Scientist: What surface does this minibinder cover on the NlpC/P60 domain of the lysin from Pneumococcus phage Dp-1?

The target is: MGVDIEKGVAWMQARKGRVSYSMDFRDGPDSYDCSSSMYYALRSAGASSAGWAVNTEYMHAWLIENGYELISENAPWDAKRGDIFIWGRKGASAGAGGHTGMFIDSDNIIHCNYAYDGISVNDHDERWYYAGQPYYYVYRLT

The starting binder, 73 residues long, is: GARFERAPSSPEEFIERLRRIGAYRATLEYYKRKFGVESDEEALEVARREYERLMDPYDINGFIYVKYEEARR

Colleague: A patch of helices and loops, rich in tyrosine, with glycines, alanines and a few charged residues. Every structure and shift in binding here is predicted, not measured.

Scientist: Take L44V with Y65F. The binder's Leu44, in helix 3, has no steady target contact. Its Tyr65, in helix 4, hydrogen-bonds to the target's Glu126 and rests against Arg127 and Tyr130. Is this mutant a better binder?

Colleague: No, it is predicted to be poorer, so the starting design stays. Phe65 touches the target's Glu126 and Tyr130 without that hydrogen bond, and Val44 still makes no steady contact. The missing hydroxyl may matter, but neither change is isolated.

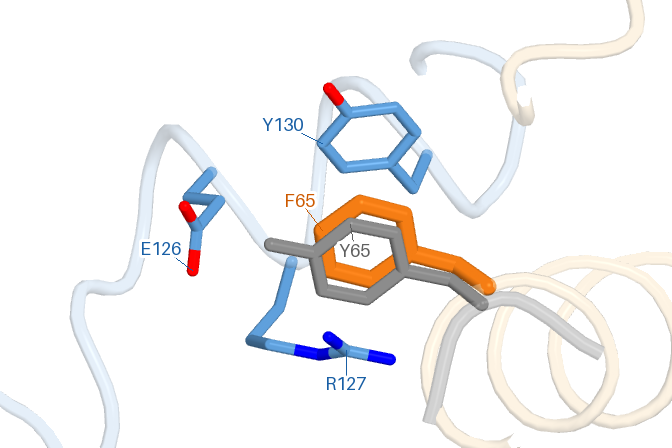
Y65F beside the target's Glu126, Arg127 and Tyr130, with the old side chain gray, the new one orange and target residues blue. Only one of the repeated predictions is pictured each time, with dashes for its possible hydrogen bonds; a bond that most other predictions lack is treated as absent in the text.

Scientist: The binder's loop residue Asp56 touches the target's Gly97 and hydrogen-bonds to the backbone of Gly98. Would one expect D56N to bind less well?

Colleague: Yes, far weaker binding is expected, and the mutant is dropped. It has no reliable pose, so contacts cannot explain why.

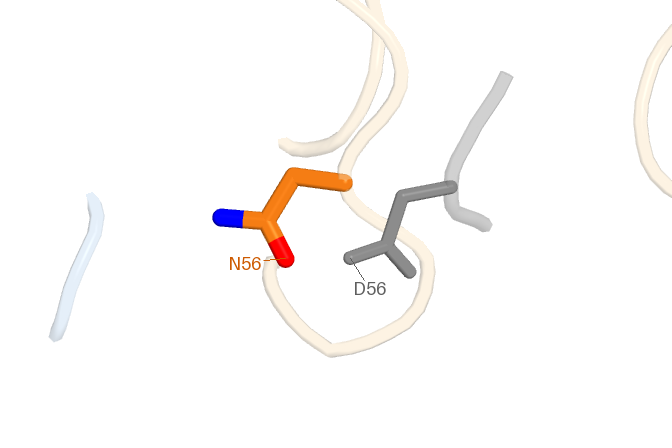
D56N, with the old binder overlaid on the new pose and no target residue near enough to draw.

Scientist: Now pair D56N with G62D. The binder's Gly62, in helix 4, only grazes the target's Ala115, Arg127 and Tyr130. Is complex formation favoured or disfavoured?

Colleague: Favoured in the prediction, making this the best design so far. Asp62 forms a salt bridge with the target's Arg127 and touches Ala115, while Asn56 hydrogen-bonds to the backbone of the target's Ala96. Since D56N alone fares badly, the gain probably comes from the new charge pair.

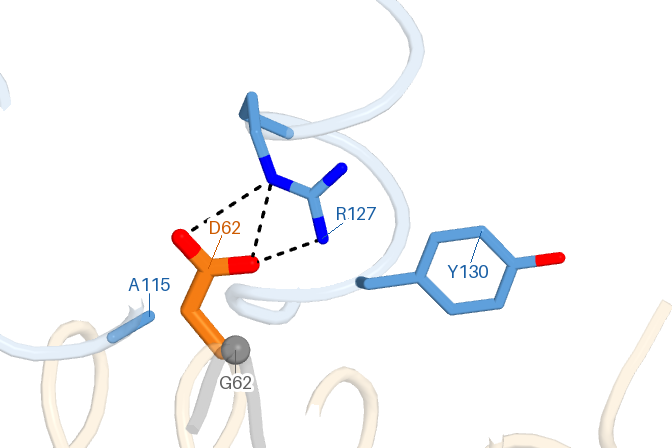
G62D beside the target's Ala115, Arg127 and Tyr130.

Scientist: In that design, the binder's loop residue Phe4 touches the target's Gly132. Does F4I make a better binder?

Colleague: Yes, it is predicted to, and the change is kept. Ile4 lies against the target's Tyr129 and Tyr130, whose rings may suit a compact, branched hydrophobic side chain.

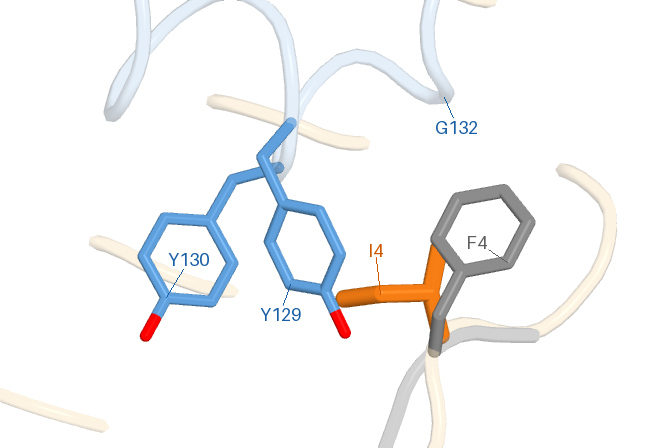
F4I beside the target's Tyr129, Tyr130 and Gly132.

Scientist: The binder's Tyr30, in helix 2, rests on the target's Asp117, and its Val66, in helix 4, on Ala115 and Tyr116. Should Y30K with V66L weaken binding?

Colleague: Yes, much weaker binding is anticipated, so neither is kept. The pose is too uncertain to assign contacts or blame either change.

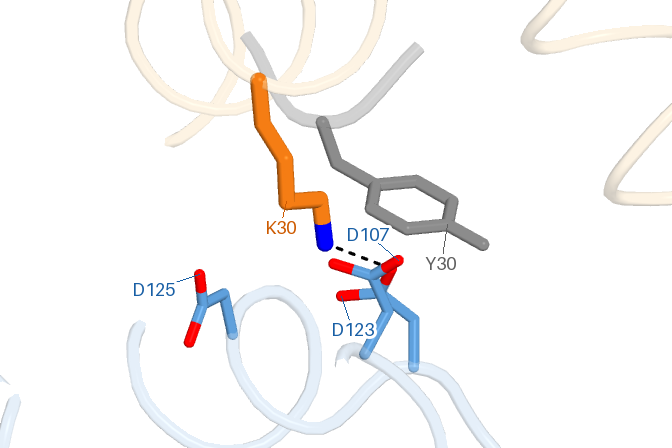
Y30K with the target's Asp107, Asp123 and Asp125, the old binder overlaid on the new pose.

Scientist: Y30W replaces that same tyrosine against the target's Asp117. Does it favour or disfavour the complex?

Colleague: It slightly disfavours the modelled complex, so Tyr30 stays. Trp30 still touches Asp117, but the binder's Lys34, Asp59 and Asp62 lose some packing. The larger ring may nudge the interface out of place.

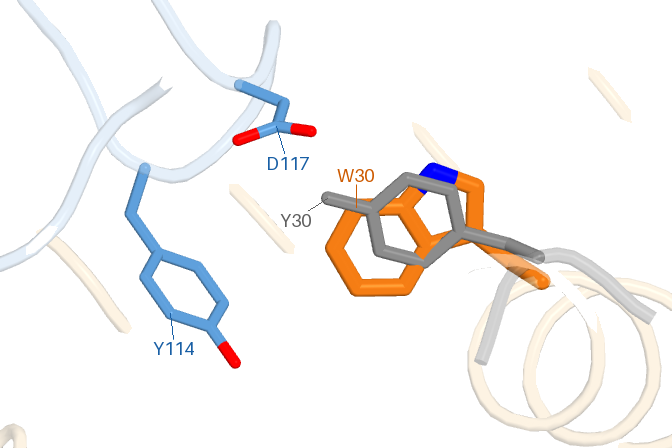
Y30W beside the target's Tyr114 and Asp117.

Scientist: Y30A with V66Y shrinks the side chain facing the target's Asp117 and enlarges the one facing Ala115 and Tyr116. Is that better than the best design so far?

Colleague: No, predicted binding is far poorer, and both are discarded. Ala30 loses steady contact, Tyr66 keeps valine's partners, and the binder's Asp62 loses packing against Ala115 and Arg127. The lost ring, the added bulk or both could be responsible.

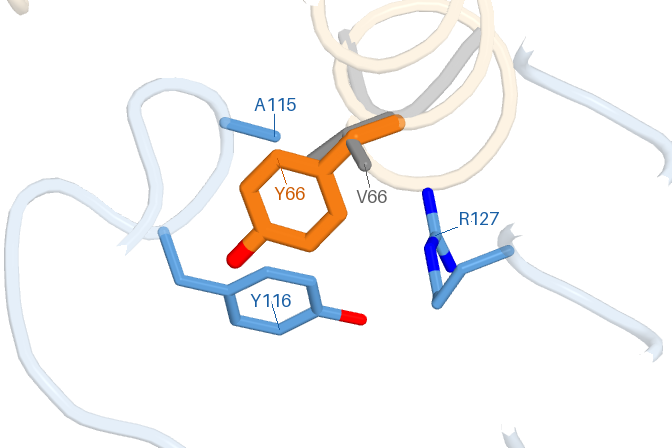
V66Y beside the target's Ala115, Tyr116 and Arg127.

Scientist: The binder's Phe63, in helix 4, sits against the target's Tyr114 and Ala115. Would one anticipate weaker binding with F63W?

Colleague: Yes, far weaker binding is expected, so Phe63 stays. Trp63 has the same partners, but the binder's Tyr58, Asp59 and Asp62 lose contacts while Tyr30 and Val66 gain some. Accommodating the bigger ring probably shifts the helix.

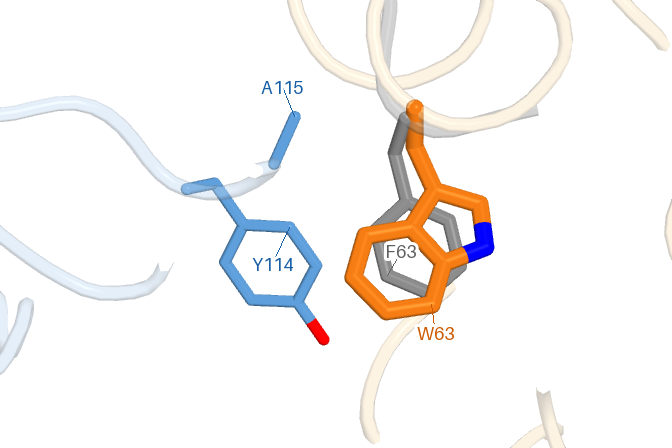
F63W beside the target's Tyr114 and Ala115.

Scientist: The binder's Ile4 touches the target's Tyr129 and Tyr130, and its Asn61, in helix 4, touches Ala131. Is the complex favoured or disfavoured by I4F with N61L?

Colleague: Neither; predicted formation is about the same, and the pair is not adopted. Both new residues keep those partners. Leu61 might offset the return to phenylalanine, but their effects are not separated.

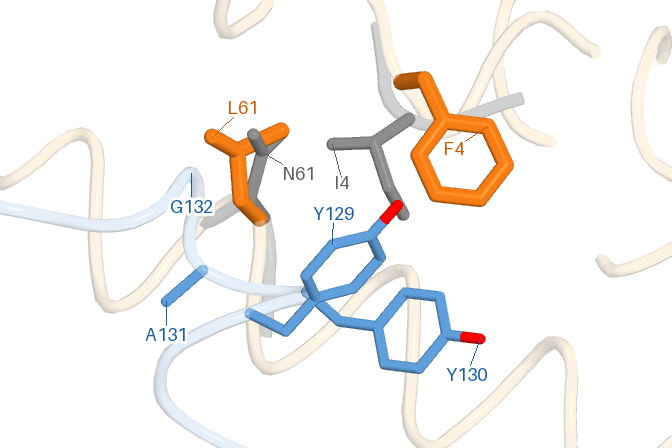
I4F and N61L beside the target's Tyr129, Tyr130, Ala131 and Gly132.

Scientist: The binder's Leu54, in helix 3, leans on the target's Tyr114. Is the L54Y mutant better?

Colleague: No, they are predicted to be on par, so Leu54 stays. Tyr54 hydrogen-bonds to the target's Asp24, which loses its salt bridge with the binder's Arg53. One polar interaction seems to replace another.

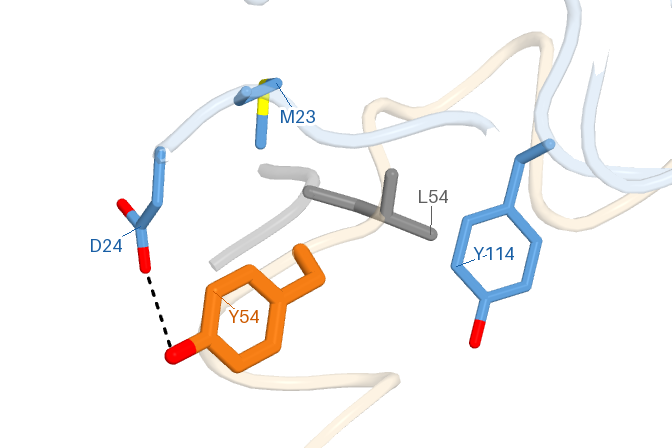
L54Y beside the target's Met23, Asp24 and Tyr114.

Scientist: In helix 4, the binder's Asp59 touches the target's Tyr114, and its Asn61 touches Ala131. Would D59G with N61L bind less well?

Colleague: Yes, computed binding is much weaker, and the pair is dropped. Leu61 still meets Ala131, but Gly59 has no steady contact. Glycine also tends to destabilise helices, making it the likelier cause, though it is not tried alone.

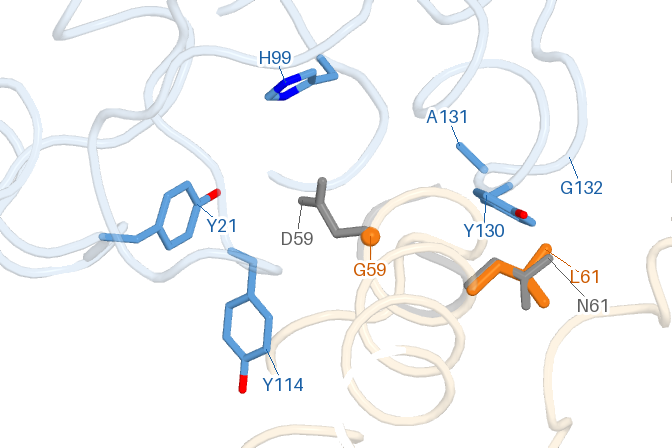
D59G and N61L with target residues including Tyr21, Tyr114 and Ala131.

Scientist: The binder's Glu50, in helix 3, touches the target's Tyr114 and hydrogen-bonds to it. Does E50L favour or disfavour association?

Colleague: It is predicted to disfavour it strongly, so Glu50 stays. Leu50 scarcely reaches Tyr114 and its side chain cannot hydrogen-bond, suggesting that this tyrosine needs a polar partner here.

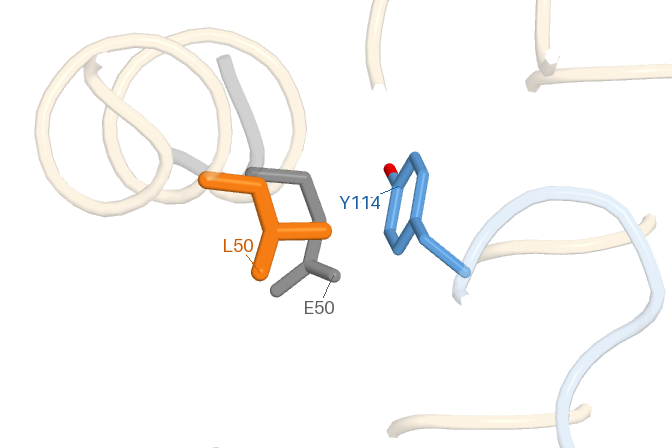
E50L beside the target's Tyr114.

Scientist: N61Y replaces the binder's asparagine against the target's Ala131. Is that a better binder?

Colleague: No, it is modelled as far poorer, so Asn61 stays. Tyr61 still touches Ala131 and the binder's Met55 gains backbone hydrogen bonds, but its Ile4 and Asp62 lose some packing. The ring may force a less suitable seating, though the contacts do not explain so large a drop.

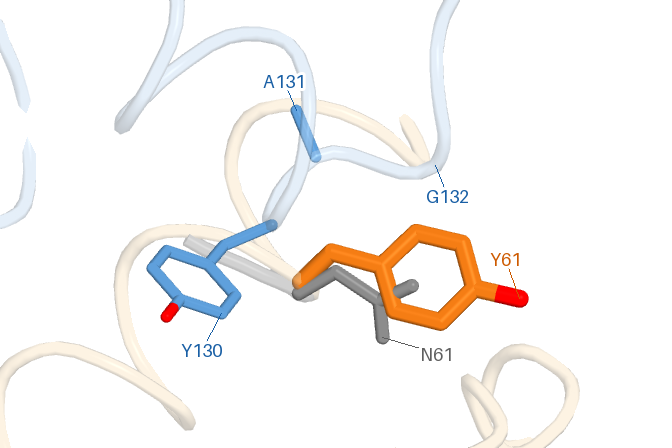
N61Y beside the target's Tyr130, Ala131 and Gly132.

Scientist: Would Y30K alone, replacing the ring against the target's Asp117, be expected to weaken binding?

Colleague: Yes, far weaker binding is predicted, with no dependable pose, and Tyr30 stays. This change could account for the earlier result with V66L. Since tryptophan costs little, the position seems to need a ring more than a charge opposite to Asp117.

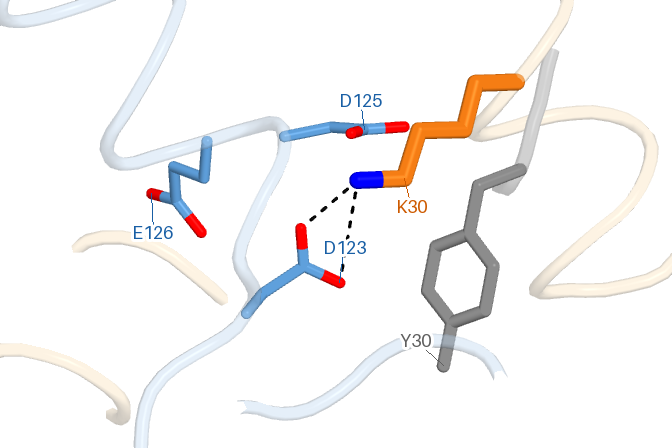
Y30K with the target's Asp123, Asp125 and Glu126, the old binder overlaid on the new pose.

Scientist: D59Q replaces the binder's aspartate against the target's Tyr114. Is complex formation favoured or disfavoured?

Colleague: Favoured, as computed, and this becomes the best design so far. Gln59 hydrogen-bonds to the target's Tyr21 instead. Its longer, neutral side chain probably reaches a partner that aspartate misses.

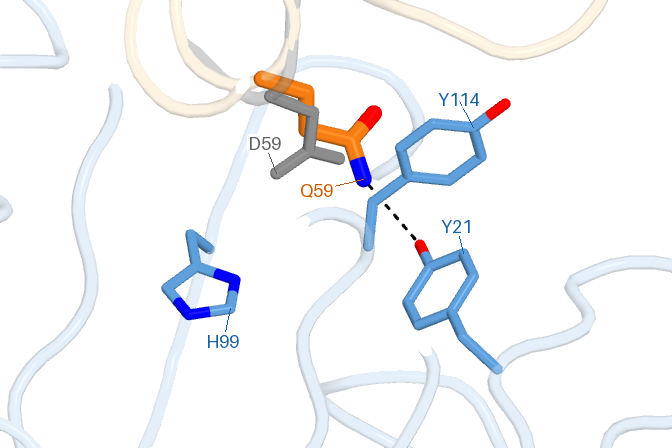
D59Q beside the target's Tyr21, His99 and Tyr114.

Scientist: The binder's Leu54 now just brushes the target's Met23. Is the L54V mutant better?

Colleague: No, predicted binding is comparable, so Leu54 stays. Val54 touches the target's Tyr114 and the binder's Gln59 gains a hydrogen bond to His99, while its Lys34 and Asn56 lose theirs to the target's backbone. These may cancel out.

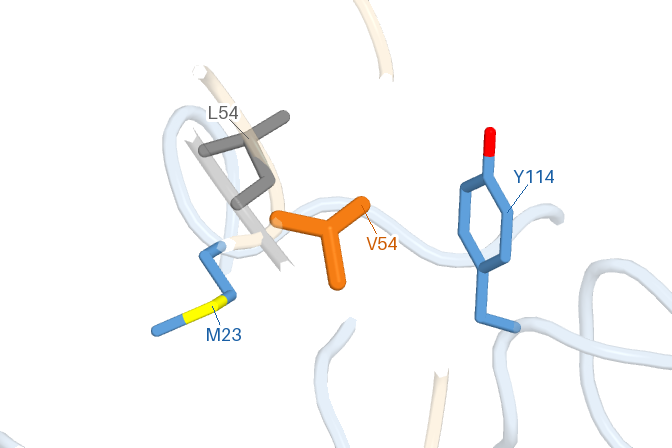
L54V beside the target's Met23 and Tyr114.

Scientist: Which design is best overall?

Colleague: The one carrying F4I, D56N, D59Q and G62D, predicted to bind far better than the start: GARIERAPSSPEEFIERLRRIGAYRATLEYYKRKFGVESDEEALEVARREYERLMNPYQINDFIYVKYEEARR

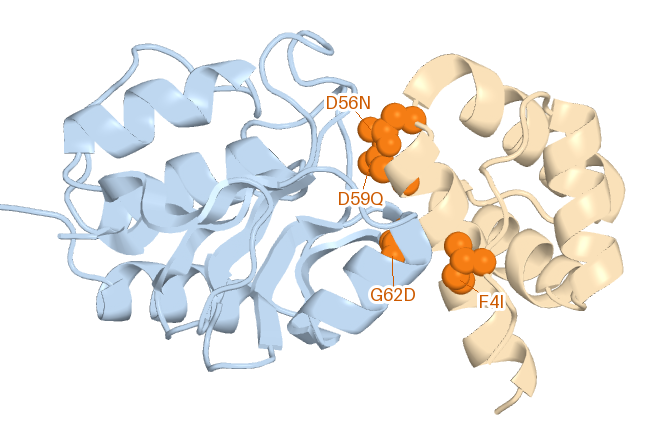
The whole final complex, with the target pale blue, the binder pale orange and side chains that differ from the start as orange spheres.

Scientist: What does this target want from a binder?

Colleague: The predictions favour surrounding its Tyr114 with rings and hydrogen-bond partners, here the binder's Tyr30, Tyr31, Glu50 and Phe63. They favour an acid at binder position 62 facing Arg127, glutamine at 59 reaching Tyr21, and isoleucine at 4 against Tyr129 and Tyr130. The binder's Lys34 pairs with Asp117, and its Tyr58, Tyr65 and Val66 add packing, though none of these four is varied alone. Position 54 tolerates different sizes.

They argue against lysine at 30, leucine at 50, tyrosine at 61, tryptophan at 63, asparagine at 56 without Asp62 and, less certainly, glycine at 59. Overall, they favour well-placed polar partners and snug packing over added bulk.